# Mutations at a nanobody interface with an RteC domain-containing protein

The target was an RteC domain-containing protein from Dysgonomonadaceae. Its site comprised a short strand, neighbouring helices and the surrounding loops. All structures and binding outcomes were predictions from modelled interfaces, not measurements.

Target sequence: MSKAIQMIDCAINFVKAENESNSHNKKNKKYSKYQWTADISNLVELAYAILESDCVNNGDAEIMAFVEFLGEMFNIKIGRCSDFYYKMRTKSGSRTAFLQKLIKALEARMDRDDEKRSN

Starting nanobody: QVQLVESGGGLAKPGGSLRLSCVATGTTVSGQDGGWYRQAPGKDRELVAEITGDGELDYADSVKGRFTISRDDAKNAVYLQMSDLKSEDTAVYYCNIEARERVGPRIDAEIYWGQGTRVTVSS

Co-folded model of the target and the binder:
């Protein structure tokens, strides 16, 4: 009786310690420190472009899972990503405006860095 | 449960006018993005007009100067005023609302569509 109770208490404490260690090892997976603050369609545009380049999993990544994963990285839950893609694809203006903005922003940064060094 | 109900479609003559209405229940249109799309038989659905949550407007080139999108927060509705109608405007017109909601630190986003209202412009 007394020995069996002590063994049970040890097992309970061991399980509690394992659960606390597993919970402590979670690296704030609920929330990222990075928040997407641009239009959600811009994240979807980026995700489709990345996967069309075949640079993820040798081209074997699935778009719905990839968009969900990117959303988690930026604290966004995107509903049906195909709806966002459809809206983006049917725009009357540029359908890749965000990608073009990214190119210009990065080139402008490089130009500023080059000018500082040459001066 | 979110529902969008379009109305105001029908038959018009070239040069005529129609006003489409999209009334939302189960969500508010205030502060959300709203839009009108259309689909002609055998074609893909295309953007006609959109109004952002802060009131910015965008129009397809084919309808600029003829169509006006607006939002009425009190009636919880999005409108499309169509003027100078042409046979090329014949389509089923769909409204949508892109709803965004902060749930703690997370932003949840969903797009809702109506069932459509038919517009026919006789040639």
């Amino acid at each position: 009786m007394s020995k069996a109770i002590q063994m049970i208490d040890c097992a309970i404490n061991f399980v509690k310690a394992e659960n606390e260690s597993n919970s402590h090892n979670k690296k704030n997976k609920k929330y990222s420190k990075y928040q997407w603050t641009a239009d959600i369609s811009n994240l979807v545009e980026l995700a489709y472009a990345i996967l069309e380049s075949d640079c993820v999993n040798n081209g074997d990544a699935e778009i719905m899972a990839f968009v969900e994963f990117l959303g988690e990285m930026f604290n966004i839950k995107i509903g049906r990503c195909s709806d966002f893609y459809y809206k983006m694809r049917t725009k009357s203006g540029s359908r890749t405006a965000f990608l073009q903005k990214l190119i210009k922003a990065l080139e402008a940064r490089m130009d500023r860095d080059d000018e500082k060094r040459s001066n | 449960q979110v529902q969008l109900v379009e109305s105001g479609g029908g038959l018009a003559k070239p040069g005529g006018s129609l006003r489409l209405s999209c009334v939302a229940t189960g969500t508010t249109v205030s502060g959300q993005d709203g839009g009108w799309y259309r689909q002609a038989p055998g074609k893909d659905r295309e953007l006609v007009a959109e109004i952002t949550g802060d009131g910015e407007l965008d129009y397809a080139d084919s309808v600029k100067g003829r169509f006006t999108i607006s939002r009425d927060d009190a009636k919880n509705a999005v409108y499309l005023q169509m003027s100078d109608l042409k046979s090329e405007d014949t389509a089923v017109y769909y409204c949508n609302i892109e709803a965004r909601e902060r749930v703690g630190p997370r932003i949840d986003a969903e797009i809702y569509w109506g069932q459509g209202t038919r517009v026919t412009v006789s040639s």

Numbering ran sequentially along each chain, not by an antibody scheme. Initially, Ile107 and Ala109 in the binder's CDR3 loop paired with the target strand through backbone hydrogen bonds. Binder Glu98 formed a salt bridge with target Lys87, while framework Arg45 and Leu47 met target Tyr86 and Thr90, respectively. This design was the first reference, and each candidate was built on the current reference.

## I107F + E110Y

Binder Ile107 made backbone hydrogen bonds with target Asn75 and Lys77, while Glu110 grazed target Gly79, Arg80 and Phe84. With both mutations in place, predicted binding fell, and the reference stood. No reliable complex emerged to explain the loss.

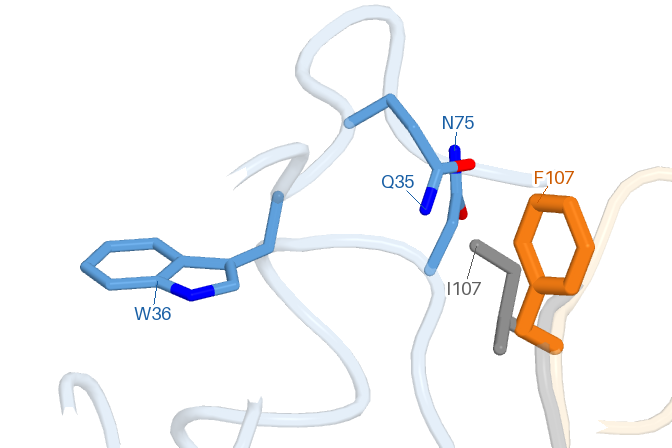
I107F near target Gln35, Trp36 and Asn75, with the old side chain gray, the new one orange and target residues blue. Each close-up shows one of several predicted models, with close polar atoms joined by dashes; only those that persist from model to model count as bonds in the text.

## N96V + E110T

In CDR3, Asn96 brushed target Lys87, and Glu110 was similarly peripheral. Against the reference, the pair likely tied on predicted binding and was not kept. Val96 made no lasting contact and Thr110 only skimmed target Gly79 and Phe84, suggesting that little was gained or lost.

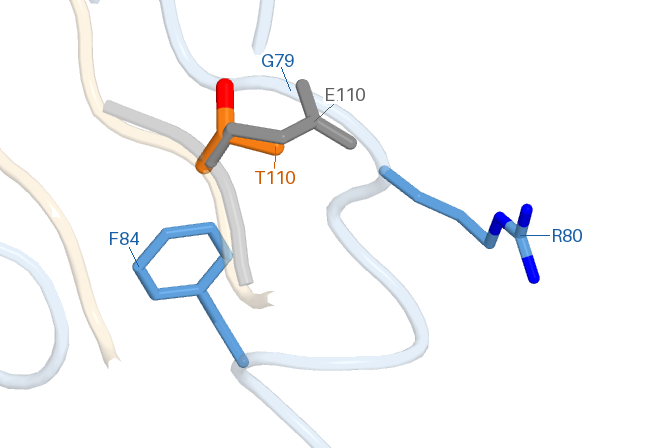
E110T beside target Gly79, Arg80 and Phe84.

## I107R + A109L

Both original binder residues paired with the target strand, and Ala109 also rested against target Ile40 and Phe84. Carrying these mutations, the binder was predicted to bind far worse than the reference. Its placement was uncertain, but leucine may have crowded a space suited to alanine's methyl group.

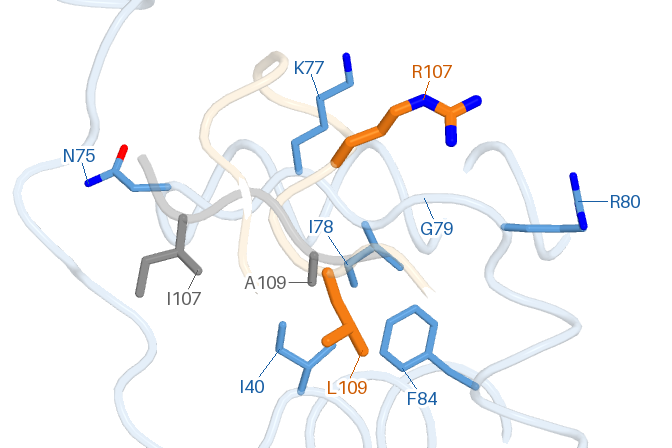
I107R + A109L overlaid on the earlier pose, near target Ile40, Asn75, Lys77 and Phe84.

## A109P + I111L

Binder Ala109 hydrogen-bonded to the backbone of target Lys77 and Gly79, and Ile111 lay against target Asp83, Phe84 and Lys87. This candidate was expected to attach far less firmly. It could not be positioned reliably. Proline lacks a backbone amide hydrogen and may have interrupted strand pairing, although its effect was not isolated.

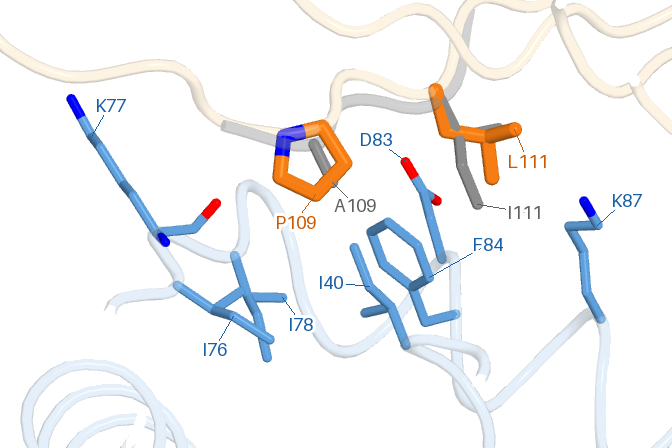
A109P + I111L overlaid on the earlier pose, near target Ile40, Lys77, Phe84 and Lys87.

## Y59F + E110R

Tyr59 in CDR2 lightly touched target Ser92, as Glu110 did target Gly79, Arg80 and Phe84. With these mutations, predicted binding rose, and the candidate became the reference.

Phe59 remained marginal, whereas Arg110 settled against target Gly79 and Arg80. Packing by its long side chain may have outweighed the nearby like charge. Binder Arg100 and Ala109 lost their packing against target Ile40 and Phe84, respectively.

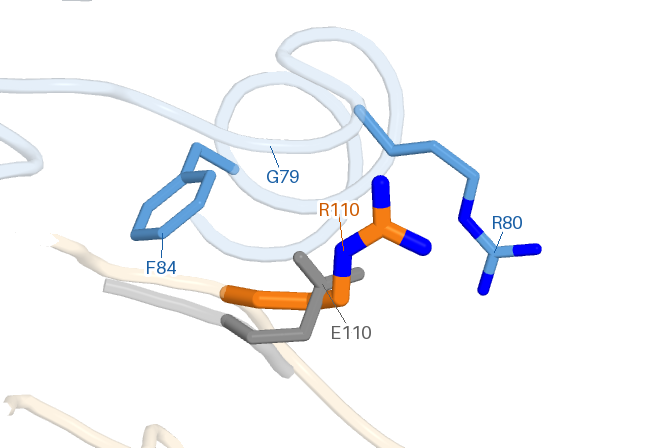
E110R beside target Gly79, Arg80 and Phe84.

## E50N + D108E

Glu50 in CDR2 formed a salt bridge with target Lys87, and Asp108 in CDR3 leaned on target Lys77. The pair likely won on predicted binding and was carried forward.

Asn50 hydrogen-bonded to target Lys87, suggesting that a neutral partner sufficed, and Glu108 still met target Lys77. Binder Tyr37 gained packing with target Thr90, and binder Asp58 a hydrogen bond to the target Ser92 backbone. These gains may have offset the packing lost between binder Arg45 and target Tyr86.

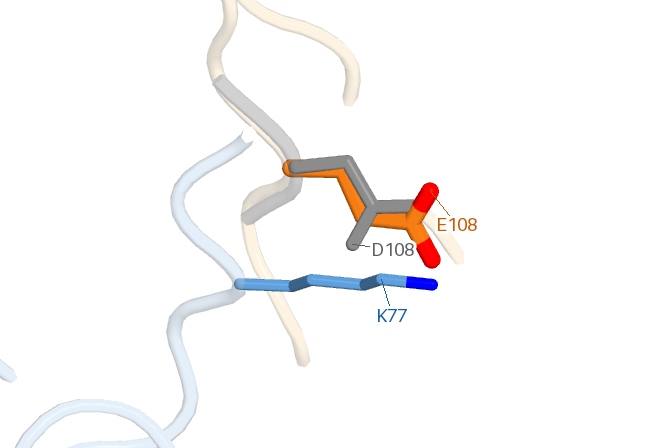
D108E beside target Lys77.

## E98V + R106L

In CDR3, Glu98 contacted target Ile40 and Phe84, and Arg106 lay across target Tyr31, Asn75 and Ile76. The candidate was predicted to bind worse than the reference and was dropped.

Val98 kept those contacts, but Leu106 merely grazed target Lys77. The binder shifted, and its Asp58 lost a hydrogen bond to target Ser92. A new salt bridge from binder Asp33 to target Lys87 apparently did not compensate.

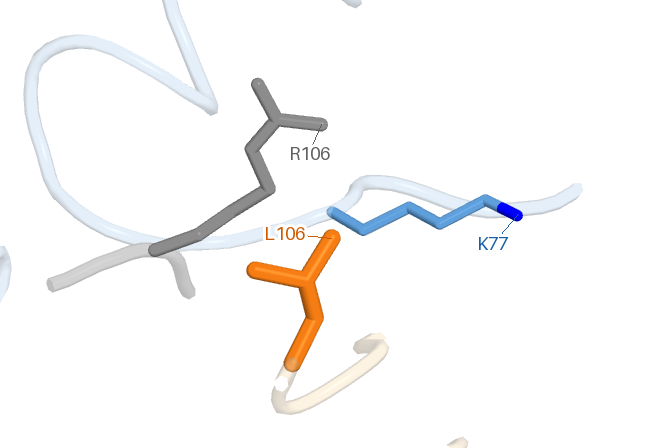
R106L near target Lys77, with the old binder overlaid on the new pose.

## I107T + R110E

Binder Ile107 paired with the target strand, and Arg110 rested on target Gly79 and Arg80. The mutated binder was expected to attach much less firmly. No dependable arrangement was found. Reduced hydrophobic surface at 107 and loss of the arginine's packing could both have contributed.

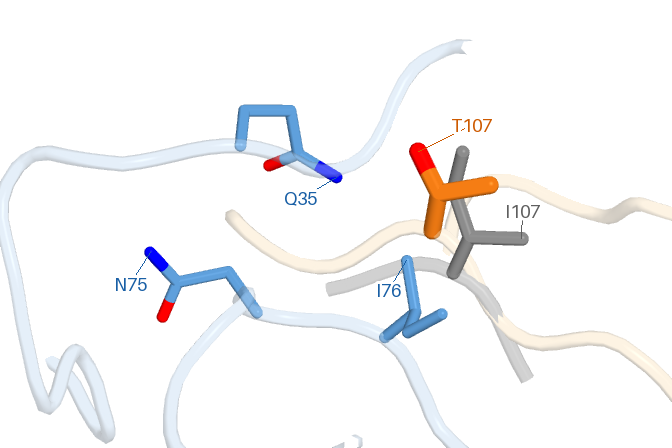
I107T near target Gln35, Asn75 and Ile76.

## R110Y + I111Y

Binder Arg110 met the target loop at Gly79 and Arg80, and Ile111 met the target helix at Asp83, Phe84 and Lys87. With both tyrosines in place, predicted binding fell sharply. The complex was unresolved, possibly because the adjacent rings were too bulky.

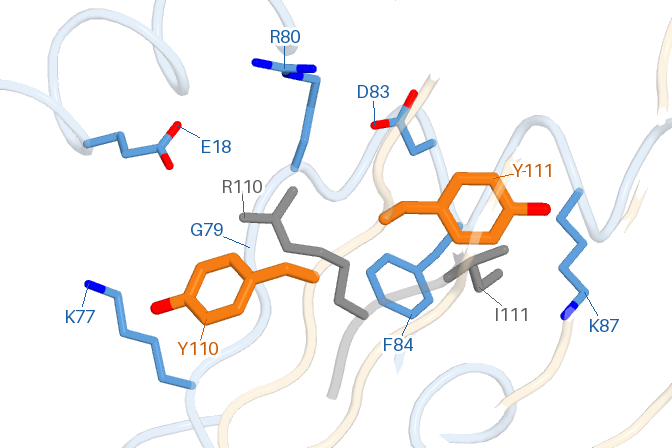
R110Y + I111Y near target Gly79, Arg80, Asp83, Phe84 and Lys87.

## D58G + R106Q

Asp58 in CDR2 hydrogen-bonded to the backbone and side chain of target Ser92, while Arg106 covered target Tyr31, Asn75 and Ile76. Against the reference, the pair likely lost heavily on predicted binding.

Gly58 made no stable contact, Gln106 no longer packed against target Ile76, and framework packing against target Lys87, Thr90 and Lys91 disappeared. Removing the carboxylate may have loosened that end of the interface.

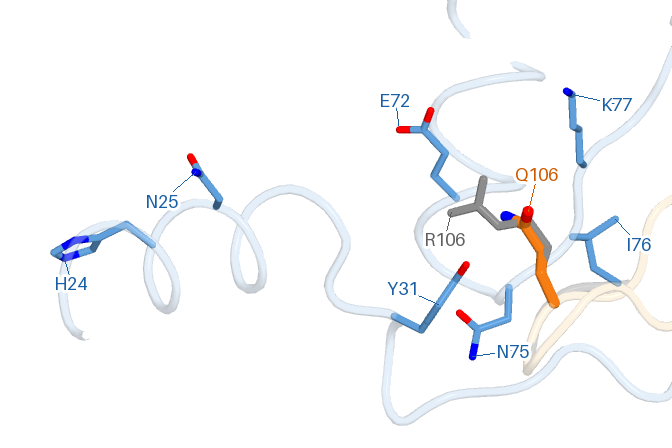
R106Q near target Tyr31, Asn75 and Ile76.

## E98W + I107F

Binder Glu98 sat against target Ile40 and Phe84, and Ile107 bonded to the backbone of target Asn75 and Lys77. Carrying both aromatics, the binder was predicted to bind far worse. No trustworthy pose emerged, and crowding at either position was plausible.

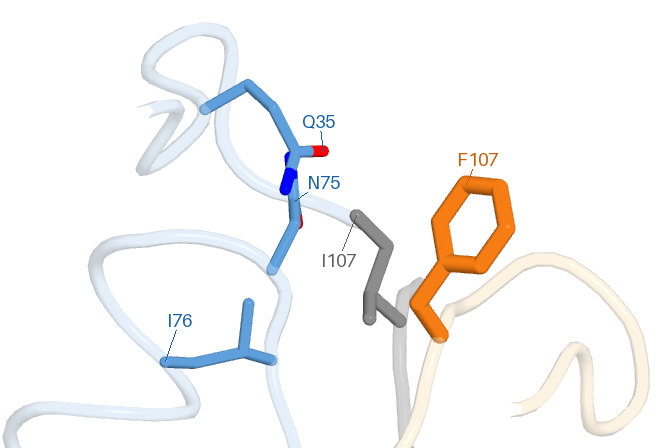
I107F overlaid on the earlier pose, near target Gln35, Asn75 and Ile76.

## E98K + P105V

Binder Glu98 adjoined target Ile40 and Phe84, and Pro105 in CDR3 rested on target Tyr31. This candidate was expected to hold far less firmly. Its contacts could not be assigned. Lysine may have been repelled by target Lys87, and removing proline may have relaxed the loop.

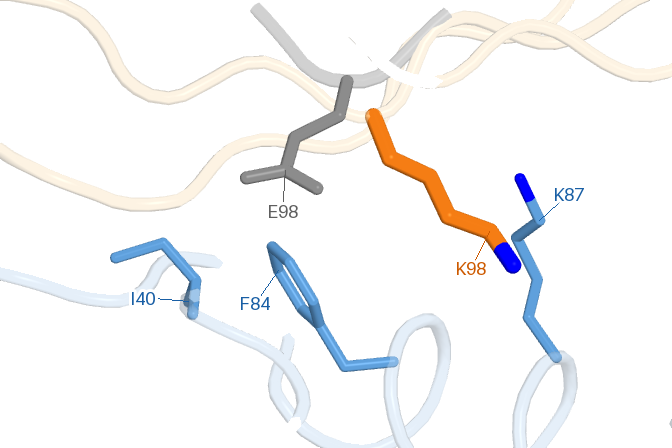
E98K overlaid on the earlier pose, near target Ile40, Phe84 and Lys87.

## G34L + I111Q

Gly34 in CDR1 just reached target Lys87, and Ile111 covered target Asp83, Phe84 and Lys87. With these mutations, computed binding dropped steeply. The binder found no settled position, perhaps because leucine needed more room or polar glutamine suited the target's aromatic ring poorly.

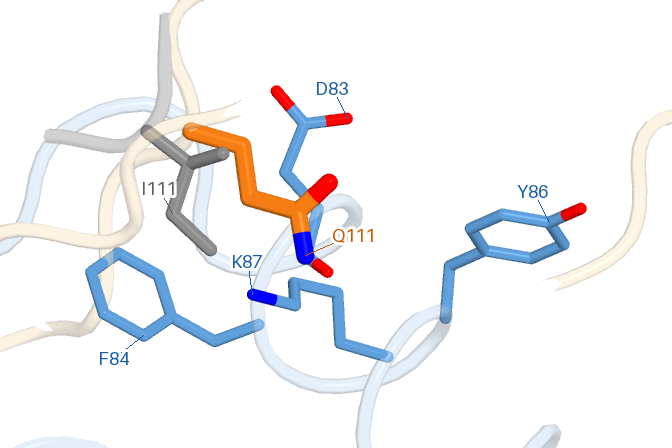
I111Q overlaid on the earlier pose, near target Asp83, Phe84, Tyr86 and Lys87.

## E98K + R106K

Binder Glu98 touched target Ile40 and Phe84, and Arg106 touched target Tyr31, Asn75 and Ile76. The pair likely lost on predicted binding by a wide margin. No credible complex resulted. A second large loss involving E98K cast suspicion on the charge reversal, though it was never tested alone.

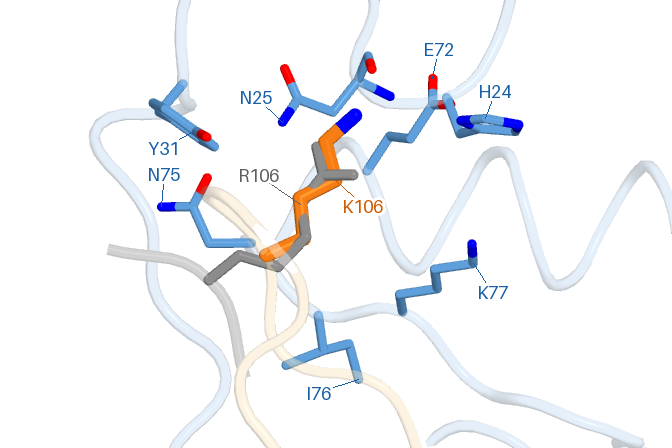
R106K overlaid on the earlier pose, near target Tyr31, Asn75 and Ile76.

## R100V + R106L

In CDR3, Arg100 only brushed target Ile40, while Arg106 spanned target Tyr31, Asn75 and Ile76. Carrying this pair, the binder was predicted to bind better and became the reference.

Val100 had no persistent contact, and Leu106 nestled against target Asn75 and Ile76. Shedding positive charge may have suited this lysine-rich site, but the contacts alone did not explain the gain. R106L had fared worse alongside E98V on the same reference, so its partner mutation mattered.

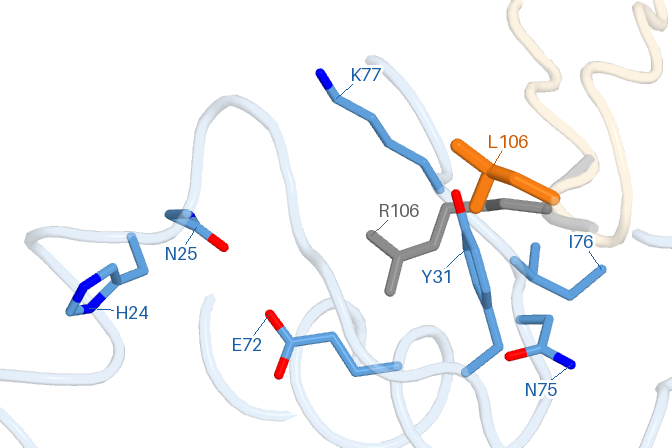
R106L near target Tyr31, Asn75 and Ile76.

## D58P + E108G

Binder Asp58 hydrogen-bonded to target Ser92, and Glu108 lay along target Lys77. The candidate was expected to attach far less firmly. Its pose was indeterminate. Proline could not supply the carboxylate's hydrogen bonds, and glycine may have made the pairing segment too flexible.

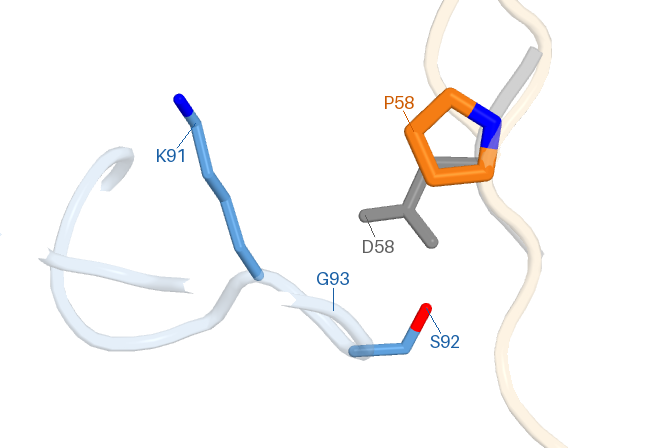
D58P overlaid on the earlier pose, near target Lys91, Ser92 and Gly93.

## L106M + A109H

Binder Leu106 contacted target Asn75 and Ile76, while Ala109 touched target Ile40 and paired with the strand. With both mutations in place, predicted binding fell, and the reference stood.

His109 preserved alanine's contacts, but Met106 moved to target Lys77. Binder Pro105 lost target Tyr31, and Ile107 lost its hydrogen bond to target Asn75 and its packing with target Ile76. Either mutation may have displaced this stretch of CDR3.

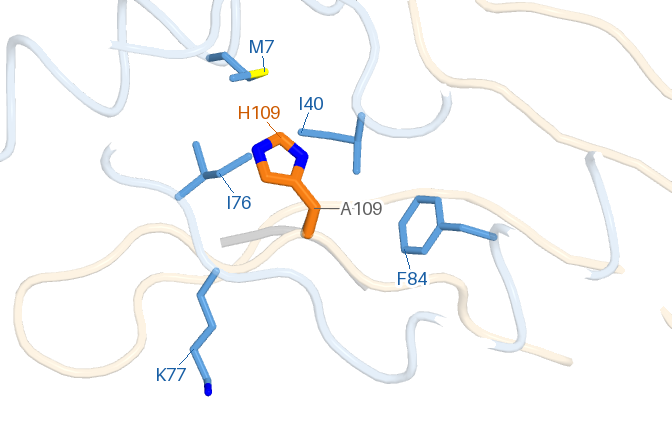
A109H near target Ile40, Lys77 and Phe84, with the old binder overlaid on the new pose.

## Final design and target preferences

The best design carried E50N + Y59F + R100V + R106L + D108E + E110R. It was predicted to bind far better than the start, with a confidently modelled interface.

Final sequence: QVQLVESGGGLAKPGGSLRLSCVATGTTVSGQDGGWYRQAPGKDRELVANITGDGELDFADSVKGRFTISRDDAKNAVYLQMSDLKSEDTAVYYCNIEAVERVGPLIEARIYWGQGTRVTVSS

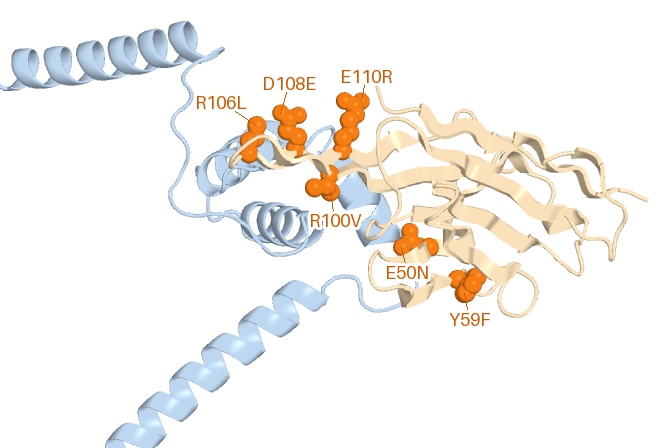
The final complex, with the target pale blue, the binder pale orange and side chains that differ from the start as orange spheres.

The predictions favored a CDR3 backbone paired with target Asn75, Lys77 and Gly79, with isoleucine at binder position 107 and a small alanine at 109. Around these, Pro105 met target Tyr31, hydrophobic Leu106 met target Ile76, and the long Glu108 and Arg110 side chains lay against target Lys77 and Arg80, respectively. Binder Glu98 and aliphatic Ile111 covered target Phe84.

Elsewhere, the models favored polar partners: binder Asn50 and Asn96 for target Lys87, and Asp58 for target Ser92. The framework aromatics Tyr37 and Trp113 packed along the target helix.

The predictions disfavored candidates that replaced Ile107, Ile111 or Glu98, enlarged Ala109, or removed the Asp58 carboxylate. Because all mutations came in pairs, these single-position preferences remained inferences.